# Fitting a nanobody to a Cupriavidus bacteriophage protein

This site on a bacteriophage protein from Cupriavidus poses a mixed chemical problem. Its helices display charged arginines and glutamates among nonpolar side chains, while the adjoining loops offer proline rings and exposed backbone. A binder has to cover the nonpolar surface without burying polar groups that lack a partner.

Target sequence: MTPGAVTSEEAIFALISRFAGLPVVFANENGPRPPKPYIQLRVQAAQQFPLHRGAVDDAGEQPVTAHRDASVELQCFGQGAYDALDTLAQRLRMDDALAEAEALDLAVFDIGKVSQLPVLRDASTYEPRGVLELGIRYAVTLVQSVGVIEKLTINSKLVNGAVRVLPFDLSVP

Starting nanobody: QVQLQESGGGLVQAGGSLRLSCAASGSNLSFYSIGWYRQAPGKQREFVAISQGGRGFYAGSVKGRFTISRDNAKNTVYLQMNSLEPEDTAVYYCNVNVNGVDYWGQGTQVTVSA

Predicted structure:
């Protein structure tokens, strides 16, 4: 399996947990629930933007980066749920939260309004629930190896400009 | 009332290792995120690592070298720092936010000599 890299979803979780003042869990995580009030976090969707290719280093490795804009849903259950999310929304705009987001390679670019959406637990009983949507931007960088093809391309550029020459080009996908 | 106490700092040569501890008291923090931050002289305090639910997330500058871990039975969070560089020299602080209140420890000095 891939070595233990922390995903951007986990970075988002860390940011929110740092400032929430309440326990935070992933919406689909198994295990004991925290005492109420608590916040459920779900990354709903991420739009992916075009690739950016960085410089090739001395080992022939090239970073390839693309940004994502994720929609992040926070639900808070229990007494004081609206006020907790309202406070968190303001907290995320303060300087220390902006600095932490930057350190996590995240940008909170949208903070929605907090909605009070109580949940009907049975025919006559409501549980307090708040909902806050966030827009969070992050980048994913993958590294690709660039083999001898670039060296051959450089030599071809000196002779012909844009012509590529490979030693065994027919077998390269 | 939550109290945090850092320990384990000291002087170490570049390439060396240290393990920091953050002992928490005054509340059950097993569901909360506890993080490490550092501040070098003349610089702003910066994020280092955060632990939640048995997982860790790291600032880019320490990823692969530092590991955060947690022992909920002891209410303690650890930061294992390997392959230390002079740029890691700072006072290291732990932090938790409970009910909108930030709690910080008093810090532990880490000095990495060339």
């Amino acid at each position: 399996m891939t070595p233990g890299a922390v995903t951007s979803e986990e970075a988002i979780f860390a940011l929110i947990s740092r400032f929430a003042g309440l326990p935070v869990v992933f919406a689909n995580e198994n295990g004991p629930r925290p005492p109420k009030p608590y916040i459920q976090l779900r990354v709903q969707a991420a739009q992916q933007f075009p690739l950016h290719r960085g410089a090739v280093d001395d080992a022939g490795e090239q970073p390839v980066t693309a940004h994502r804009d994720a929609s992040v849903e926070l639900q808070c259950f229990g007494q004081g749920a609206y006020d907790a999310l309202d406070t968190l929304a303001q907290r995320l705009r303060m300087d220390d939260a902006l600095a932490e987001a930057e350190a996590l390679d995240l940008a909170v670019f949208d903070i929605g309004k907090v909605s009070q959406l109580p949940v009907l637990r049975d025919a006559s009983t409501y549980e307090p629930r708040g909902v806050l949507e966030l827009g969070i931007r992050y980048a994913v960088t993958l590294v690709q190896s660039v083999g001898v093809i670039e060296k051959l391309t450089i030599n071809s550029k000196l002779v012909n400009g844009a012509v590529r020459v490979l030693p065994f080009d027919l077998s390269v996908p | 009332q939550v109290q945090l106490q850092e320990s384990g700092g000291g002087l170490v040569q570049a390439g060396g290792s240290l393990r920091l501890s953050c002992a928490a008291s005054g509340s059950n923090l097993s569901f909360y995120s506890i993080g490490w931050y550092r501040q070098a002289p003349g610089k702003q305090r910066e994020f280092v690592a955060i632990s939640q639910g048995g997982r860790g997330f790291y600032a880019g500058s320490v990823k692969g070298r530092f590991t955060i871990s947690r022992d909920n039975a002891k209410n303690t969070v650890y930061l294992q720092m390997n392959s230390l560089e002079p740029e890691d020299t700072a006072v290291y602080y732990c932090n938790v936010n409970v009910n909108g209140v930030d709690y910080w420890g008093q810090g532990t000095q880490v000095t990495v000599s060339a």

Nothing was tested at the bench: all structures and effects on binding were predicted by a model. Residues are numbered sequentially along each chain, without an antibody numbering scheme, and all mutations are in the binder.

At the start, binder Y37, N95, D102 and W104 surrounded target R18. In CDR1, F31 and Y32 lay against a proline-rich target patch. CDR2 reached the target helix bearing E10, F13 and A14, and CDR3 met target G21.

## 1. S33K, R55Y, N99S

Together, S33K, R55Y and N99S were predicted to be strongly deleterious. Binder S33 had hydrogen-bonded to target S17, R55 had paired with target E10, and N99 had shared a backbone hydrogen bond with target G21. The variant docked differently, with K33 against target F13 and E29, Y55 on target G21, and S99 bonded to target E10. Lysine may have been too long for position 33, but no mutation was isolated. The starting design was kept.

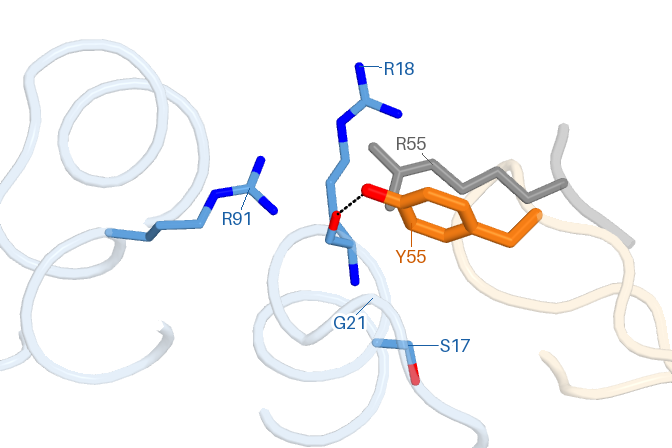
R55Y near target S17, R18, G21 and R91, with the old binder laid onto the new pose, the old side chain gray, the new one orange and target residues blue. Here and below, any dashes link polar atoms that lie close in one sampled model; the text follows the consensus of the predictions, so the two can differ.

## 2. G100P

G100P was computed to be favorable and was carried forward. The CDR3 glycine had only grazed target G21, and proline made no lasting contact itself. Nearby, however, binder N97 and N99 gained hydrogen bonds to the backbone of target R18 and A20, respectively. Proline restricts backbone motion, so it may have held the loop in a shape suited to those bonds.

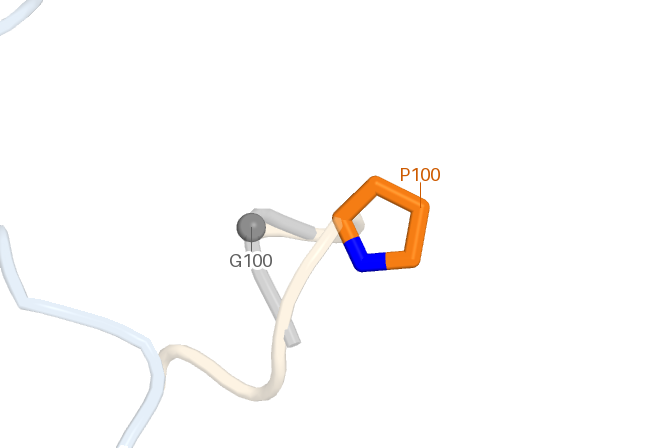
G100P, with no target residue close enough to be drawn.

## 3. L29F, F31D, R55T

The variant with L29F, F31D and R55T was a poorer predicted binder than the best design so far and was dropped. Position 29 had no stable target contact either way. Binder F31 had covered target P23, P34 and P35, whereas aspartate reached only P23. Binder R55, which by then lay on target F26 and formed a salt bridge with E29, lost both contacts as threonine. Either loss could have contributed.

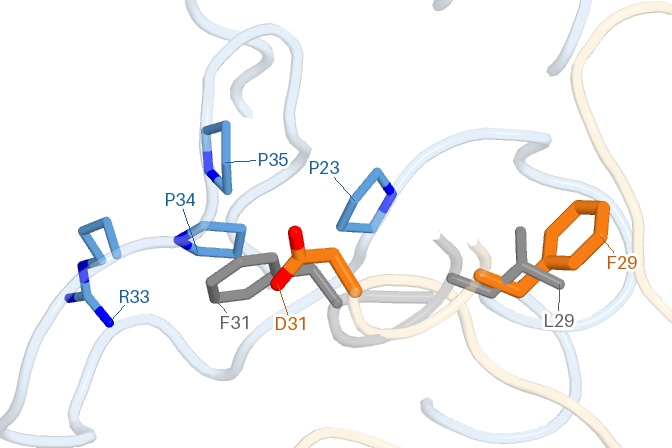
F31D and L29F with target P23, R33, P34 and P35.

## 4. Y58V

Y58V was predicted to be neutral and was not adopted. The CDR2 tyrosine had only brushed target V6, and valine made no persistent contact, so the ring apparently added little to the interface.

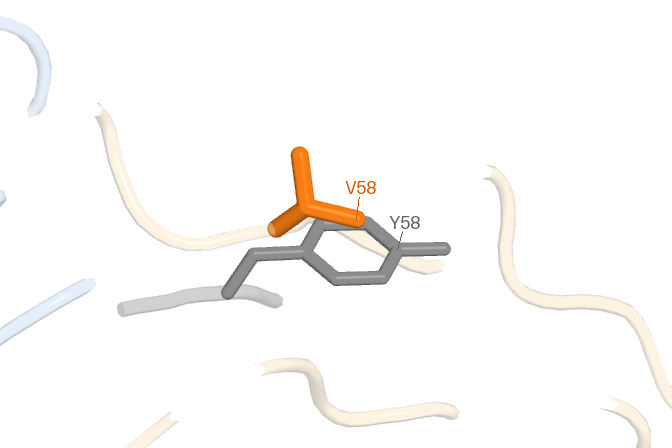
Y58V, with no target residue within drawing range.

## 5. Y58R

With Y58R, predicted binding was essentially unchanged. Arginine found no stable partner in place of tyrosine's marginal contact with target V6, consistent with a peripheral position. Tyrosine stayed.

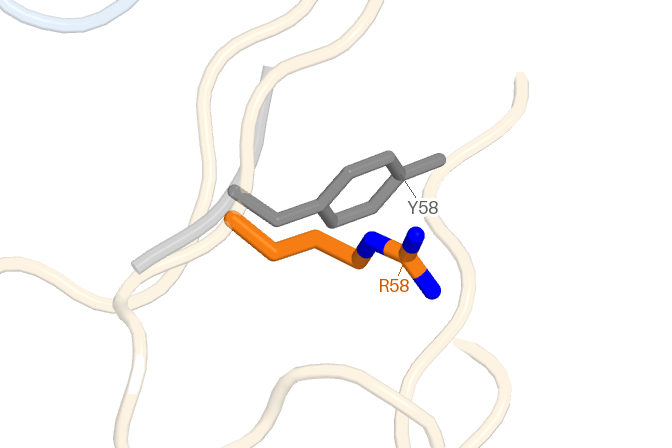
Y58R, with no target residue near enough to show.

## 6. F31N, Q52N, N97D

Combining F31N, Q52N and N97D was computed to be unfavorable, and none was kept. In a shifted pose, binder N52 hydrogen-bonded to target S17 and the L22 backbone, besides keeping glutamine's bond to target V24. Binder D97 traded a bond to the target R18 backbone for salt bridges with R18 and R91. However, binder N31 barely reached the patch that phenylalanine had covered, Y32 left target L22 and P23, and N99 lost its backbone bond to target G21. The new polar contacts apparently did not repay these losses.

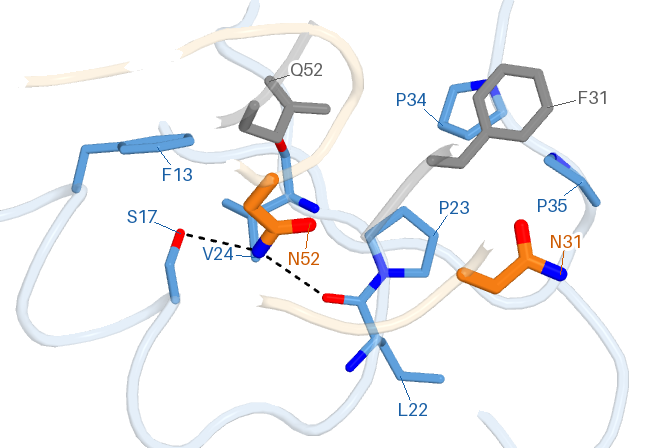
Q52N and F31N with target F13, S17, L22, P23, V24, P34 and P35.

## 7. S33N

S33N gave a better predicted binder and joined G100P in the best design so far. Asparagine kept serine's hydrogen bond to target S17, packed against S17 and V24, and added a bond to the V24 backbone. The longer amide probably bridged a gap that serine could not. Meanwhile, binder N99 exchanged its bond to the target A20 backbone for one to target R91.

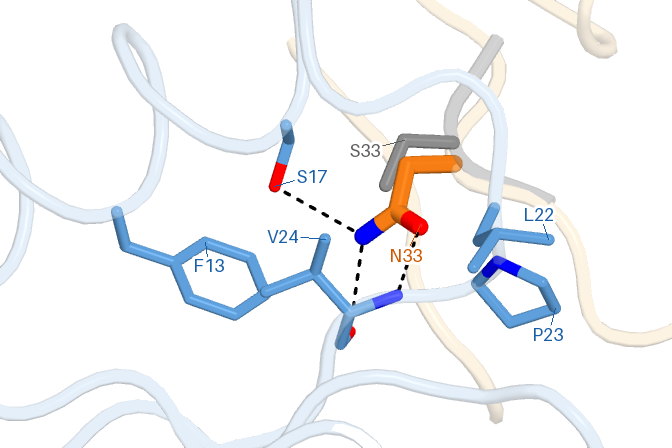
S33N with target F13, S17, L22, P23 and V24.

## 8. N99W

The predicted effect of N99W was neutral, and asparagine was retained. Tryptophan lost the hydrogen bond to target R91 but gained packing against T87, perhaps an even trade. The backbone bond to target G21, which needs no particular side-chain group, survived. Binder R45 also came near the like charge of target R18.

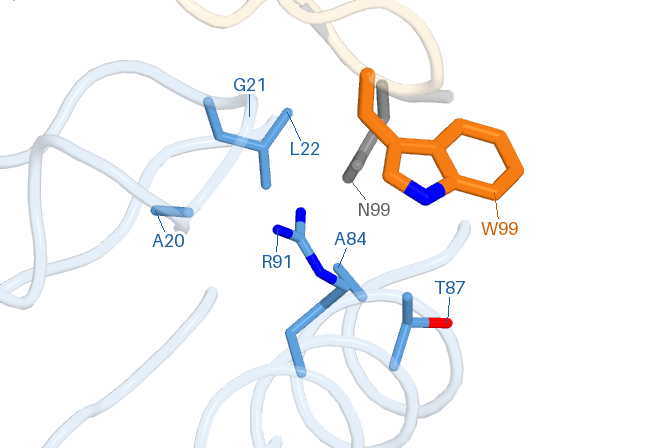
N99W with target A20, G21, L22, A84, T87 and R91.

## 9. F31L

F31L produced a far poorer predicted binder and was discarded. Of target P23, P34 and P35, leucine held only P35. Binder N33 also lost its bond to target S17, and binder N97 its bond to the target R18 backbone. Aromatic faces stack well on proline rings, and this single mutation suggested that hydrophobicity alone could not replace that fit.

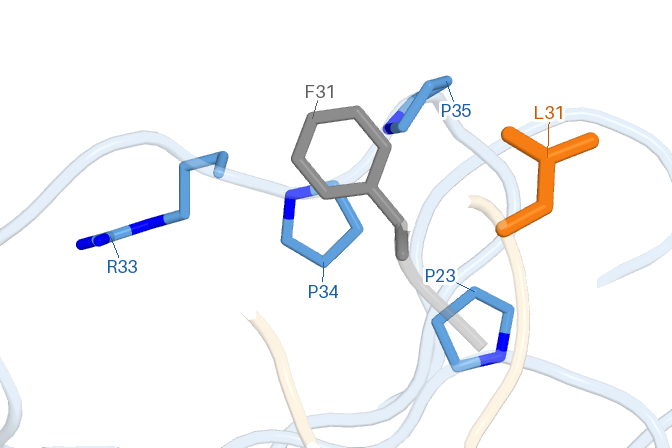
F31L with target P23, R33, P34 and P35.

## 10. N33A, R55L, N97L

N33A, R55L and N97L were jointly predicted to be beneficial, and all three were carried forward. Binder A33 gave up asparagine's hydrogen bonds and simply rested on target S17. Position 55 exchanged a salt bridge with target E29 for packing against E10. Binder L97 lost bonds to target R18 and R91 but lay against F19, G21 and R91, whose long side chain offers nonpolar surface as well as charge.

The pose shifted, and framework Y37 gained hydrogen bonds to target R18 and E100. Better seating and a lower cost of burying polar groups may explain the gain, but no single mutation could be credited.

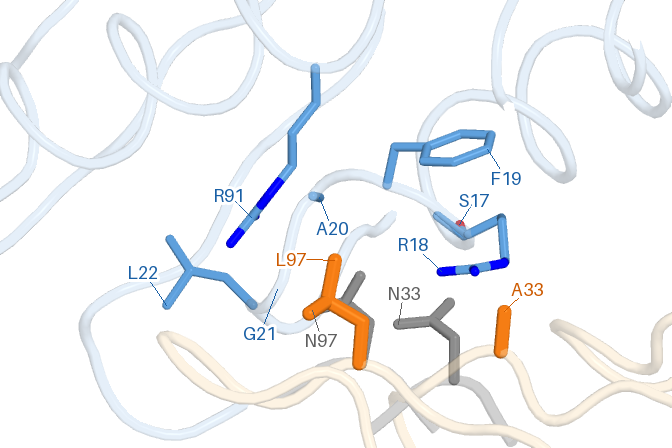
N97L and N33A with target S17, R18, F19, A20, G21, L22 and R91.

## 11. F31Y

F31Y was computed to be neutral, so phenylalanine stayed. Both rings lay against target P23 and P34. Set beside the leucine variant, this supported a preference for an aromatic ring, with no evident gain from the hydroxyl.

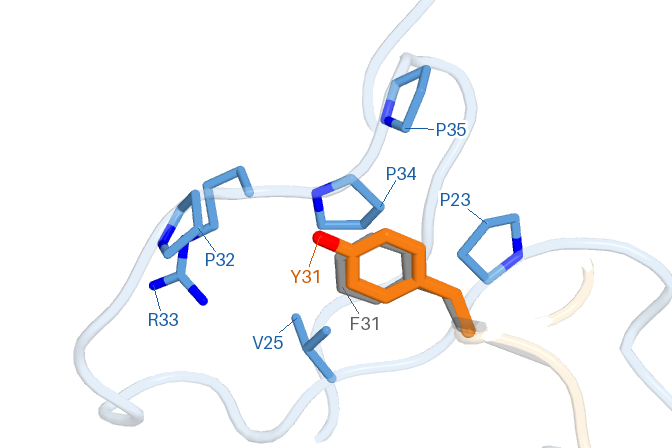
F31Y with target P23, V25, P32, R33, P34 and P35.

## 12. N99F

N99F left predicted binding about level with the best design so far and was not kept. Phenylalanine lost hydrogen bonds to target A20 and R91 while adding packing against L22, A84 and T87. As with tryptophan, the backbone bond to target G21 persisted, and nonpolar contact seemed to offset the polar losses.

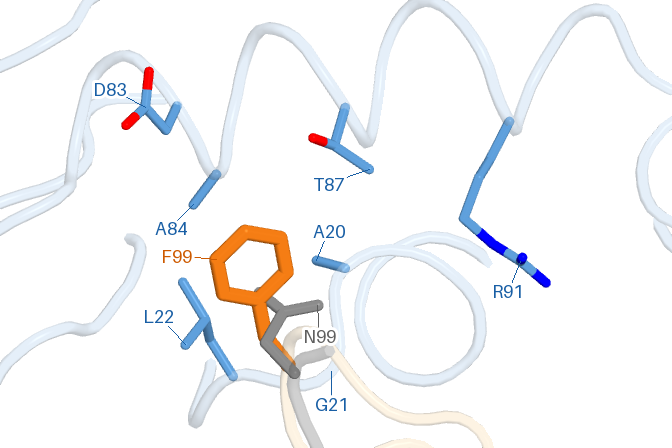
N99F with target A20, G21, L22, D83, A84, T87 and R91.

## 13. A59I, N95R, D102A

The combination of A59I, N95R and D102A was computed to be highly unfavorable and was dropped. Position 59 made no lasting target contact in either form. Binder N95 had hydrogen-bonded to target R18, and binder D102 had formed a salt bridge with it. The variant removed both partners and placed another positive charge beside that arginine. This was the likely cause, although the mutations were not tested separately.

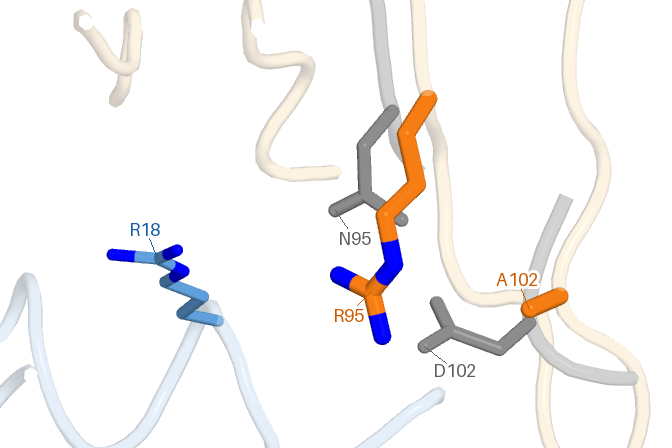
N95R and D102A with target R18.

## 14. G53L

For G53L, the prediction was neutral, and glycine remained. Leucine packed against target F13 and V25, where glycine had only skimmed F13. Neighboring binder Q52 lost its hydrogen bond to target S17, which may have cancelled the gain.

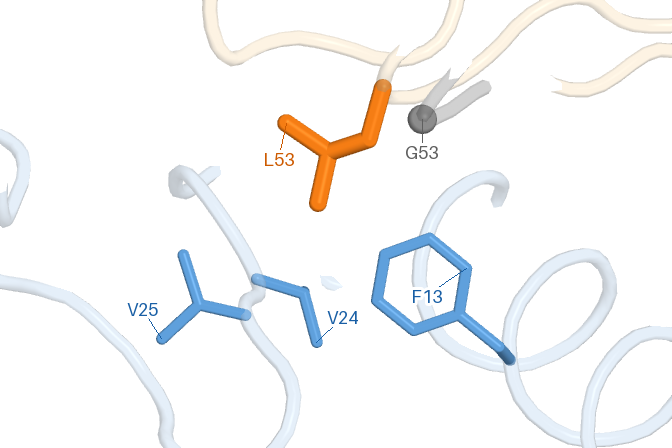
G53L with target F13, V24 and V25.

## 15. G56Y

G56Y made no appreciable difference to computed binding and was not adopted. Like glycine, tyrosine only grazed target V6, so the added ring found little to engage, although binder L55 picked up contact with target F13.

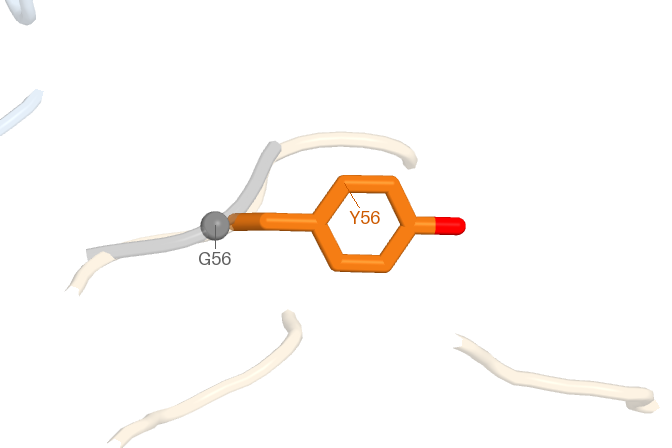
G56Y, with no target residue close enough to appear.

## 16. L55H

L55H was predicted to be neutral, and leucine was kept. Histidine preserved the packing against target E10 and added a hydrogen bond to it, while binder F57 lost contact with target V6. A bond to a carboxylate competes with water, so its net value may have been small.

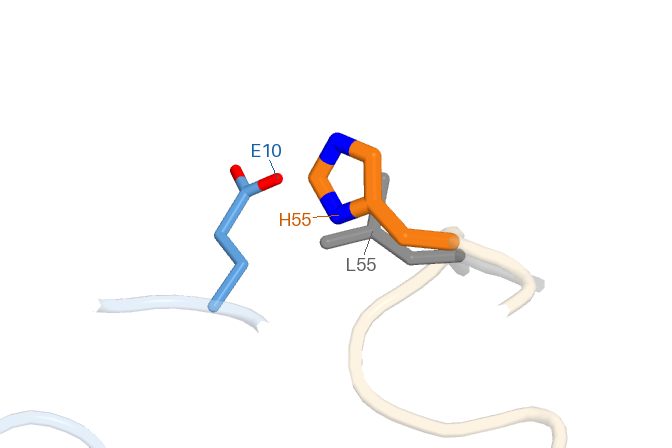
L55H with target E10.

## The final design

The best design overall was variant 10, a far better predicted binder than the start, with a confidently modelled interface. Relative to the start, it carried S33A, R55L, N97L and G100P.

Final sequence: QVQLQESGGGLVQAGGSLRLSCAASGSNLSFYAIGWYRQAPGKQREFVAISQGGLGFYAGSVKGRFTISRDNAKNTVYLQMNSLEPEDTAVYYCNVLVNPVDYWGQGTQVTVSA

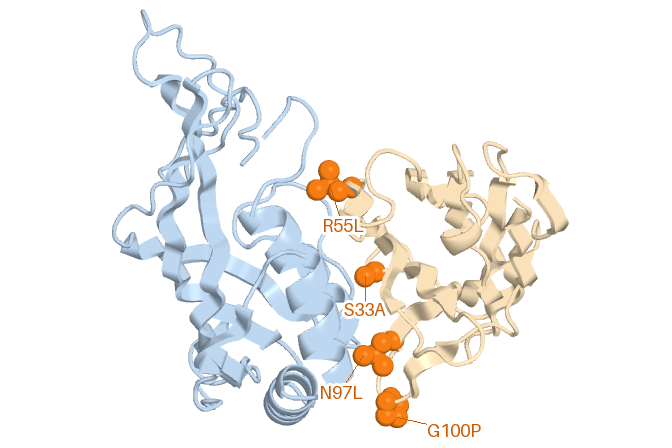
The whole final complex, with the target pale blue, the binder pale orange and side chains that differ from the start as orange spheres.

## What this target wants from a binder

The predictions favor an aromatic ring, phenylalanine or tyrosine, at binder position 31 against target P23 and P34. They also favor polar and acidic partners around target R18, supplied by binder Y37, N95 and D102. Binder Y32, F47, I50, Q52 and F57 provided further packing, though none was varied alone.

In CDR3, the predictions favor proline at 100 and a backbone bond from position 99 to target G21, which asparagine, phenylalanine and tryptophan all supported. Alanine at 33 and leucines at 55 and 97 were favored as a set, while asparagine at 33 had helped in the earlier pose. Binder positions 53, 56 and 58 tolerated the mutations tried without gain.

The predictions argue against losing the ring at binder position 31 and, from combined mutations only, against lysine at 33 or replacing the partners of target R18 with arginine and alanine. Extra hydrogen bonds and salt bridges did not reliably improve predicted binding when existing packing was lost.